# Designing an antibody against an Oerskovia DUF2188 protein

A phenylalanine at the end of a strand marks this site on a DUF2188 domain-containing protein from Oerskovia. Just beyond it lie a short loop and a helix bearing two glutamates. The binder is an antibody Fv. All structures and binding effects described here are computed, not measured in a laboratory.

Target: MDVIETFPEDNIWKNRRQRDAMAFAVFDTRAEAVVAGREVAIREGAEHVVRDLDGTIRERTSYGDDPHVRE

Starting binder: VH: QVQLVESGGGVVQPGRSLRLSCAASGFNLSHSFIHWVRQAPGKGLEWVAVMSAYGGNTDYVDSVKGRFTISRDNSKNTLYLQMNRLRAEDTAVYYCARFRVILLGDPSSSPSYSDLVWGQGTTVTVSS VL: DIQMTQSPSSLSASVGDRVTITCRASQGIDNDLGWYQQKPGKAPKRLIYAADNLQSGVPSRFSGSGSGTEFTLTISSVQPEDFVTYYCLQAYEYPFTFGGGTKVEIK

Structure prediction before any mutation:
């Protein structure tokens, strides 16, 4: 399963695919980055992970045919 | 030159509708989050609403949910704020604004980063 | 919703004074705090983003500090053009929320 990460780095908010070394988008605000990252994760059927400034995972949501959870 | 221009303000009675426009030039509106911010006379700034870039997702301050709707016409590079069931407390100057967005790793996409862009505002007065 | 409490609501200063304006968030917002200046009849202008990053073209007498819930805008030596209104904005999550504003007045 692909993972889209939304995280702060260098005083800016970034979206990155877990398998990639480089971010694909940068935003001034966390709220924008989170929404944009979620949109990508939904479109790609990926997991979306949001990290806070201290590296803590704040949000983790799967948007695909995830066999791990529920009904 | 990067620019946002609001229009469509006016004087209307409570319960009526009005549609504001936010026309963008110098950048692709569909590649940016566009926000509406308002300021009542003699009061502070209040964030009102946003439309996200490519996905077209929207969010609103609670006081306008169900009454205000953002839409976008990419062919005119223009965002709209449809304001229904207007109330006296909606009286304000309305600004549209863009925060910085940089798309990385797509050589066909021009990296577009610039400072925050505000329009000059359009005035809405809701008066009986 | 995240409430932003900005203080003071107004202050008086003389040219050359050091001015300090504070915003407190009702919950942690990391460093996602901007400072804005608004002159009468004009759209706001961003001075500071990410709590302490000076916007391009903004004079170096402006600085920001803080993280989490407590944030400060400092004007090291107030100039005649600085006697206007200032707002903080959290953009950590929607809805975005501004502080109540601080009007800086000439003494």
């Amino acid at each position: 399963m692909d993972v889209i990460e939304t995280f702060p780095e260098d005083n800016i908010w970034k979206n990155r695919r877990q398998r990639d070394a480089m971010a694909f988008a940068v935003f001034d605000t966390r709220a924008e980055a989170v929404v944009a990252g979620r949109e990508v994760a939904i479109r790609e059927g990926a997991e979306h992970v949001v990290r806070d400034l201290d590296g803590t995972i704040r949000e983790r949501t799967s948007y695909g045919d995830d066999p791990h959870v529920r009904e | 030159q990067v620019q946002l221009v609001e229009s469509g303000g006016g004087v209307v009675q409570p319960g009526r509708s009005l549609r504001l426009s936010c026309a963008a030039s110098g950048f692709n509106l569909s590649h940016s989050f566009i926000h509406w911010v308002r300021q009542a006379p003699g009061k502070g700034l209040e964030w009102v609403a946003v439309m996200s870039a490519y996905g077209g997702n929207t969010d609103y301050v609670d006081s306008v949910k169900g009454r205000f709707t953002i839409s976008r016409d990419n062919s005119k590079n223009t965002l709209y704020l449809q304001m229904n069931r207007l109330r006296a407390e909606d009286t304000a100057v309305y600004y549209c604004a863009r925060f910085r967005v940089i798309l990385l790793g797509d050589p066909s996409s021009s990296p577009s980063y610039s400072d925050l862009v505000w329009g000059q505002g359009t005035t809405v007065t809701v008066s009986s | 919703d995240i409430q932003m409490t900005q203080s003071p609501s107004s202050l008086s200063a003389s040219v050359g004074d050091r001015v300090t304006i504070t915003c407190r968030a009702s919950q942690g917002i990391d460093n996602d705090l901007g400072w804005y200046q608004q002159k009468p009849g004009k759209a706001p202008k961003r001075l500071i983003y990410a709590a302490d990053n000076l916007q391009s073209g903004v004079p170096s007498r402006f600085s920001g500090s803080g993280s989490g819930t407590e944030f400060t805008l400092t004007i090291s030596s107030v100039q005649p053009e600085d006697f206007v209104t200032y707002y903080c904005l959290q953009a950590y999550e929607y809805p975005f929320t501004f502080g109540g504003g601080t009007k800086v007045e000439i003494k």

The prefixes H: and L: denote the binder's heavy and light chains, and unprefixed residues belong to the target. Numbering is sequential along each chain. Each candidate is built from, and compared with, the parent sequence, meaning the best design so far.

## Candidate 1

H:G56R + H:R100N probably leaves the binder holding the target less tightly. In CDR-H2, H:Arg56 adds a salt bridge to Glu71 and contact with Glu39, which glycine only grazes. In CDR-H3, however, H:Asn100 gives up arginine's salt bridge to Asp28 and rests against Phe27. Removing the positive charge beside Asp28 may cost more than the new ion pair returns.

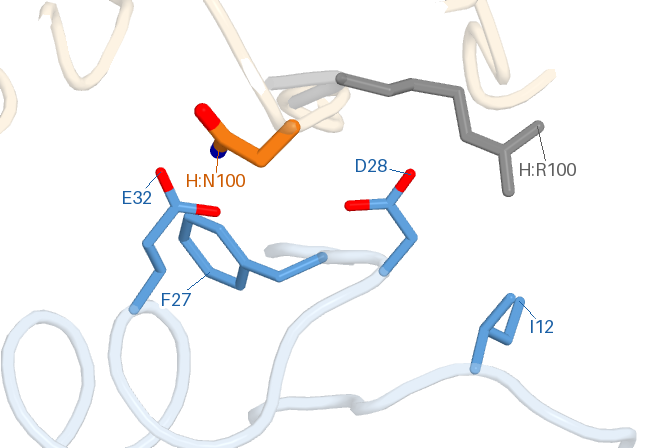
H:R100N near Ile12, Phe27, Asp28 and Glu32, with the old side chain gray, the new one orange and target residues blue. Only one of the repeated predictions is pictured each time, with dashes for its possible hydrogen bonds; only those that persist from model to model count as bonds in the text.

## Candidate 2

In this binder, H:F33Y + H:H35K + L:D32S + L:Y92P sharply reduces predicted binding. In the parent, H:Phe33 lies against Phe27 and the helix, while hydrogen bonds join H:His35 to Glu32, L:Asp32 to Trp13, and L:Tyr92 to Arg30, Ala31 and Asp52. The variant has no reliable modelled arrangement, so the damage cannot be traced.

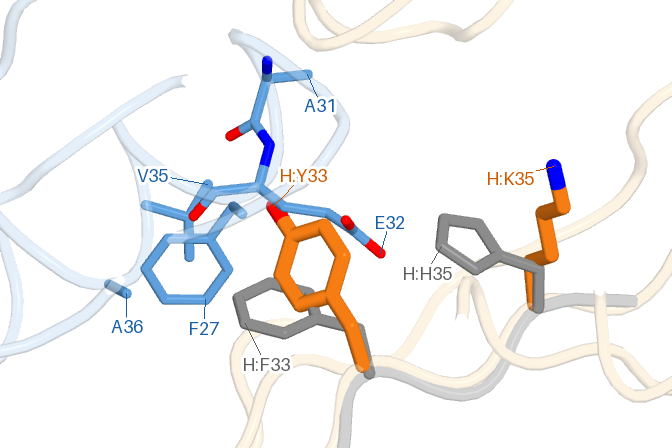
H:F33Y + H:H35K laid onto the parent's pose, with Phe27, Ala31, Glu32, Val35 and Ala36.

## Candidate 3

For H:R100N + L:D30N + L:A91R + L:Y94I, the computed trend in binding is steeply downward. Again the binder cannot be placed with confidence. In the parent, L:Ala91 fits against Thr29 and L:Tyr94 covers Ala31 and Val35. Arginine might crowd the former spot, but no single substitution can be blamed.

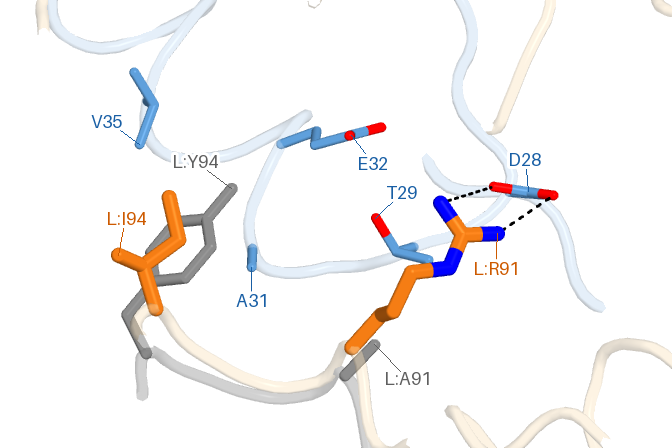
L:A91R + L:Y94I beside Asp28, Thr29, Ala31, Glu32 and Val35.

## Candidate 4

Following H:N57Y + H:F99R + L:D32S + L:Y92W, predicted affinity is roughly maintained. H:Arg99 trades contact with Thr29 for salt bridges to Asp28 and Glu32, while H:Arg100 loses its own. H:Tyr57 reaches Val35. L:Ser32 drops aspartate's hydrogen bonds, and L:Trp92 keeps Arg30 but loses Ala31 and Asp52. Gains and losses appear to cancel, and the parent stays.

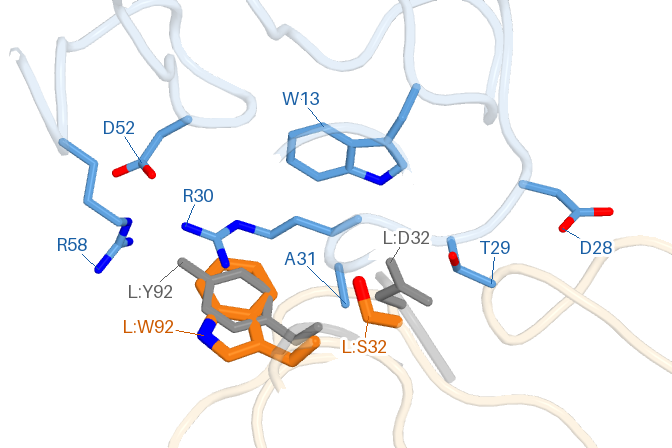
L:Y92W + L:D32S among Trp13, Asp28, Thr29, Arg30, Ala31, Asp52 and Arg58.

## Candidate 5

The H:R100Y substitution seems to hurt predicted binding badly. Tyrosine still touches Asp28 but cannot form a salt bridge. As the only change, it isolates the position: a bulky neutral ring is apparently a poor replacement for a flexible cation beside this carboxylate.

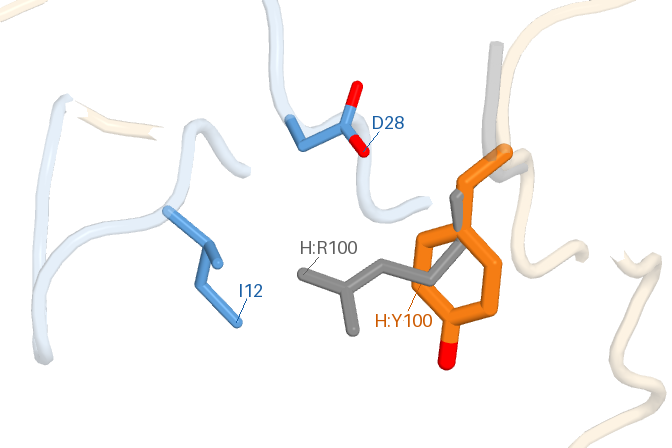
H:R100Y beside Ile12 and Asp28.

## Candidate 6

Applied to the parent sequence, H:F33G + L:A91V is predicted to disfavor binding strongly. Glycine removes the CDR-H1 ring that spans Phe27, Glu32, Val35 and Ala36. L:Val91 still meets Thr29 but loses the main-chain hydrogen bond to Ala31, and L:Asp32 releases Trp13. An emptied hydrophobic patch and a crowded CDR-L3 could both contribute.

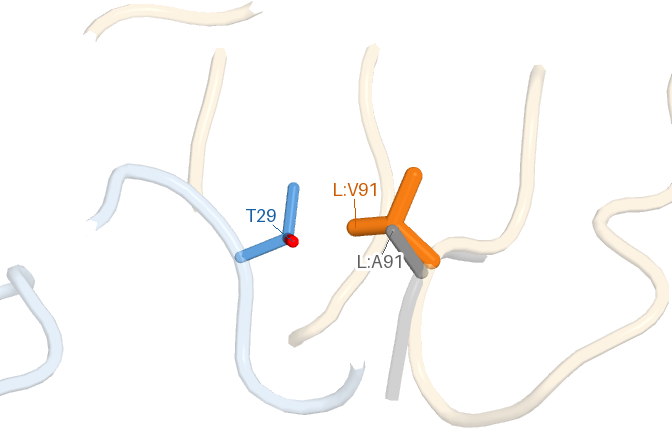
L:A91V next to Thr29.

## Candidate 7

L:D32W + L:Y94L probably leaves the binder attached far less tightly. In CDR-L1, tryptophan spreads over Pro8, Asn11, Trp13 and Arg30, but forfeits aspartate's hydrogen bonds to Trp13 and the Arg30 backbone. L:Leu94 keeps Ala31 and loses Val35. The added surface seems not to repay these losses.

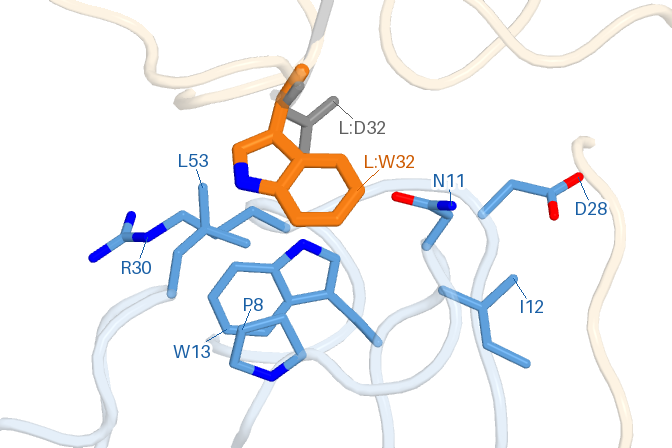
L:D32W with Pro8, Asn11, Ile12, Trp13, Asp28, Arg30 and Leu53.

## Candidate 8

In this binder, H:F33Y greatly reduces computed binding. The ring retains Phe27, Glu32 and Val35, and tyrosine even hydrogen-bonds to the backbone of Glu32 and Ala36, though nonpolar contact with Ala36 is lost. The contacts hardly explain so large a drop. Perhaps the hydroxyl is costly to bury against a helix whose backbone already has hydrogen-bond partners.

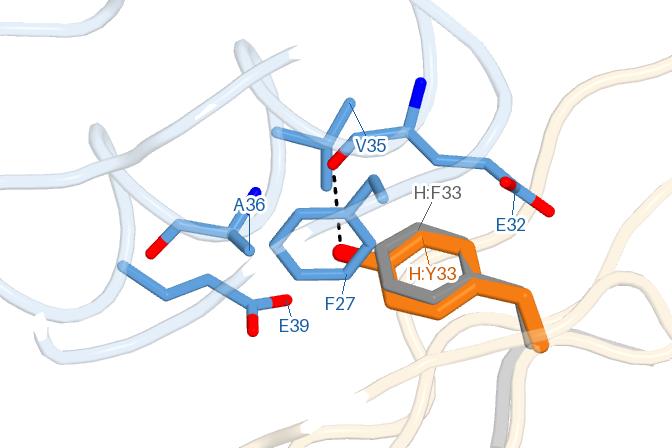
H:F33Y against Phe27, Glu32, Val35, Ala36 and Glu39.

## Candidate 9

With H:F33P + H:F99Q + L:D30Y + L:E93M, predicted binding heads sharply downward. No dependable complex emerges. The substitutions remove the rings that meet Phe27 and Thr29 and alter light-chain positions near Leu53 and Arg30. Losing H:Phe33 is a plausible cause, given Candidate 8, but it is not isolated here.

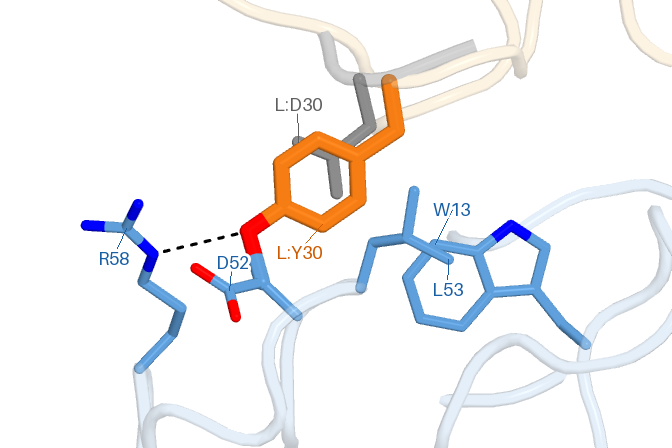
L:D30Y near Trp13, Asp52, Leu53 and Arg58.

## Candidate 10

After H:R100K + L:D52I, modelled affinity stays about level. H:Lys100 hydrogen-bonds to Asp28 through its backbone, without arginine's salt bridge. Position L:52 goes from brushing Asn11 to no lasting contact. Set beside the tyrosine result, this suggests that a flexible, positive side chain matters more than one particular ion pair. The parent is retained.

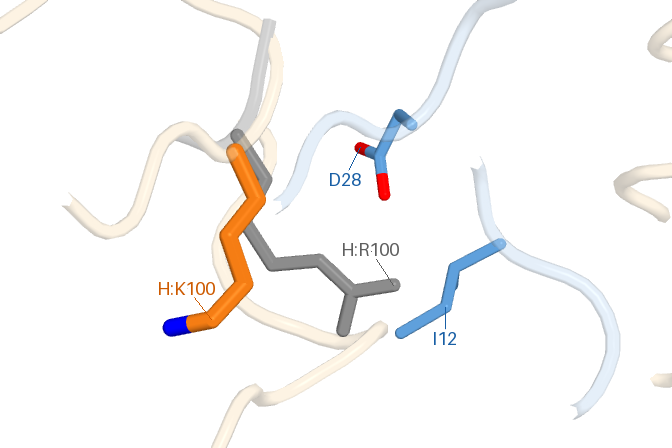
H:R100K beside Ile12 and Asp28.

## Candidate 11

The H:L104Q + L:Y92L pair seems to hurt predicted binding. H:Gln104 preserves the main-chain bond to Phe24 but loses leucine's nonpolar contact with Ala23, Phe24 and Val26. L:Leu92 touches Arg30 without tyrosine's hydrogen bonds. New salt bridges from L:Asp30 and L:Asp32 to Arg30 apparently fail to compensate.

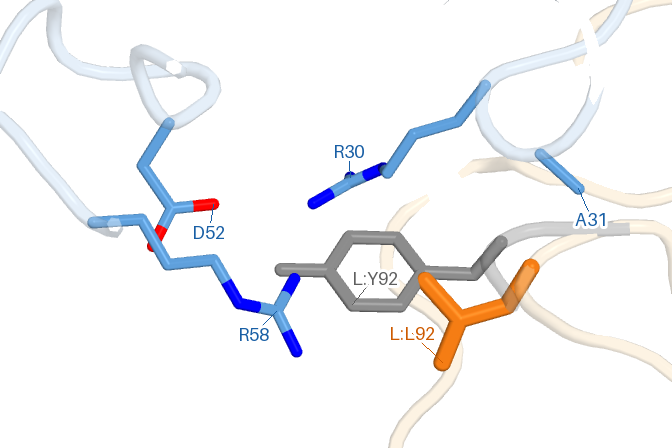
L:Y92L near Arg30, Ala31, Asp52 and Arg58.

## Candidate 12

Applied to the parent sequence, H:A53L favors binding in the prediction. Alanine makes no steady contact, and leucine only skims Ala36 and Glu39. Its neighbor H:Tyr54, however, now settles against Glu39 and Val40, so the larger side chain may act by seating CDR-H2 on the helix. This candidate becomes the parent.

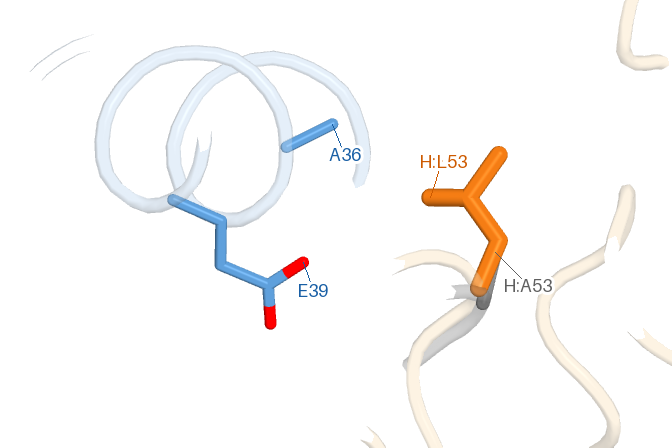
H:A53L beside Ala36 and Glu39.

## Candidate 13

H:G55L + H:I102L + H:L104P + L:D30G probably makes the binder hold the target more tightly. H:Leu55 keeps glycine's backbone bond to Glu39 and adds side-chain contact. H:Leu102 preserves the main-chain pairing with Val26. H:Pro104 retains only nonpolar contact with Phe24, while H:Leu103 now reaches Ala25. L:Gly30 surrenders a salt bridge to Arg58 and most contact with Leu53.

Added hydrophobic contact and a proline-stiffened CDR-H3 may outweigh the losses, though the credit belongs to the set. All four substitutions are carried forward.

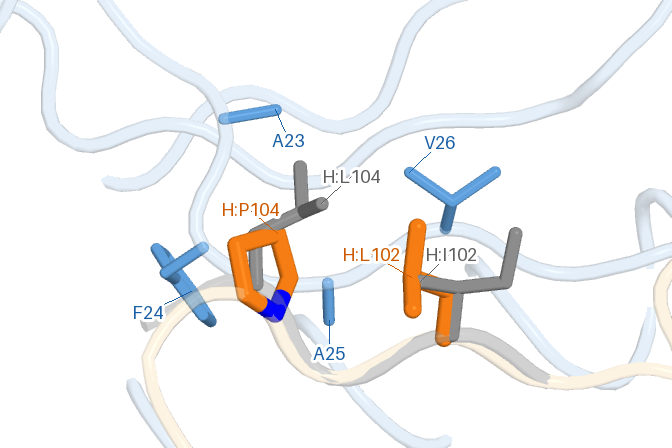
H:L104P + H:I102L along Ala23, Phe24, Ala25 and Val26.

## Candidate 14

In this binder, L:A91S + L:Y94F boosts predicted binding. Serine, unlike the earlier valine, keeps both the Thr29 contact and the main-chain bond to Ala31. L:Phe94 still covers Ala31 and Val35 and adds Glu32, perhaps fitting closer without the hydroxyl. Their separate effects are unknown, and both join the parent.

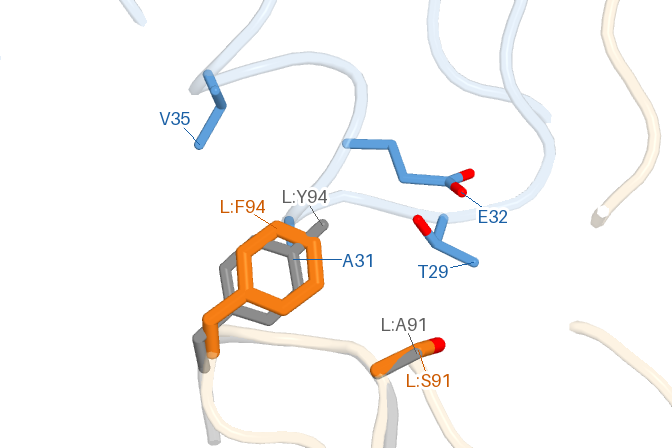
L:Y94F + L:A91S against Thr29, Ala31, Glu32 and Val35.

## Candidate 15

For H:Y113L + L:A50H, the computed direction of binding is essentially flat. Neither residue at H:113 steadily touches the target. In CDR-L2, L:His50 keeps alanine's contact with Asn11, reaches Ile12 and hydrogen-bonds to the backbone of Asn11 and Asp28. Why these additions bring no gain is unclear, and the parent stands.

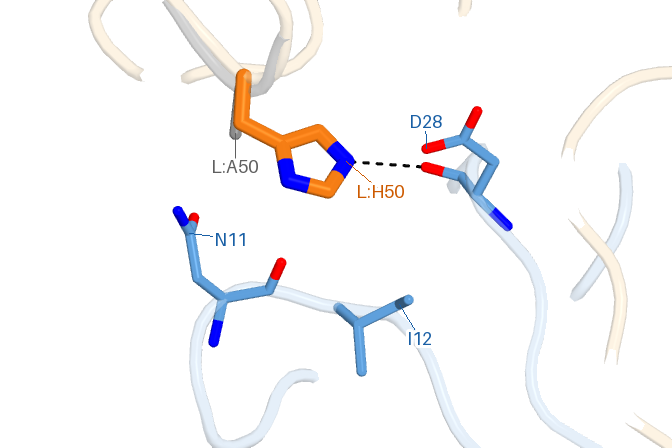
L:A50H beside Asn11, Ile12 and Asp28.

## The resulting design

Candidate 14 is the best overall, carrying H:A53L + H:G55L + H:I102L + H:L104P + L:D30G + L:A91S + L:Y94F. It is predicted to bind far better than the starting design, with a confidently modelled interface.

Final binder: VH: QVQLVESGGGVVQPGRSLRLSCAASGFNLSHSFIHWVRQAPGKGLEWVAVMSLYLGNTDYVDSVKGRFTISRDNSKNTLYLQMNRLRAEDTAVYYCARFRVLLPGDPSSSPSYSDLVWGQGTTVTVSS VL: DIQMTQSPSSLSASVGDRVTITCRASQGIGNDLGWYQQKPGKAPKRLIYAADNLQSGVPSRFSGSGSGTEFTLTISSVQPEDFVTYYCLQSYEFPFTFGGGTKVEIK

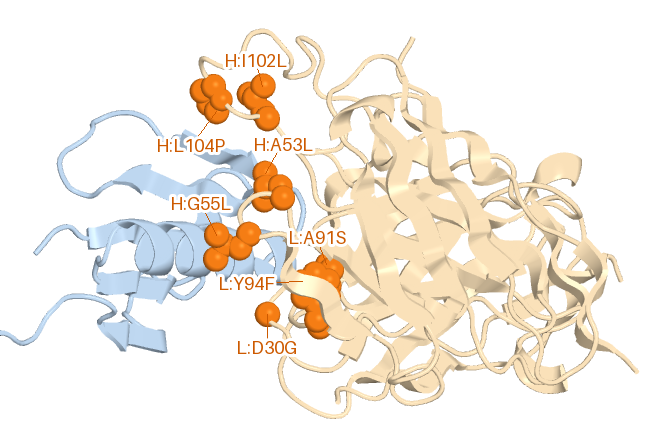
The final complex, with the target pale blue, the binder pale orange and side chains that differ from the start as orange spheres.

## What this target wants

The predictions favor hydrophobic cover over Phe27 and the adjoining helix: phenylalanine at H:33, leucine at H:53 and, as parts of combined changes, leucine at H:55 and phenylalanine at L:94. Along the strand from Phe24 to Val26, they favor nonpolar CDR-H3 residues that keep the H:102 main-chain pairing.

Asp28 is best met by positive charge, with arginine or possibly lysine at H:100 alongside the framework's L:Arg46. The best model also keeps hydrogen bonds from H:His35 to Glu32, CDR-H2 to Glu39 and L:Asp32 to Trp13, with a small residue at L:91 and an aromatic one at L:92 holding the stretch from Thr29 to Ala31.

The clearest things to avoid are tyrosine at H:33 and at H:100. Glycine or proline at H:33, and bulk at L:32 or L:91, are also suspect, although these appear only in combinations. Extra hydrogen bonds or salt bridges do not by themselves assure better predicted binding.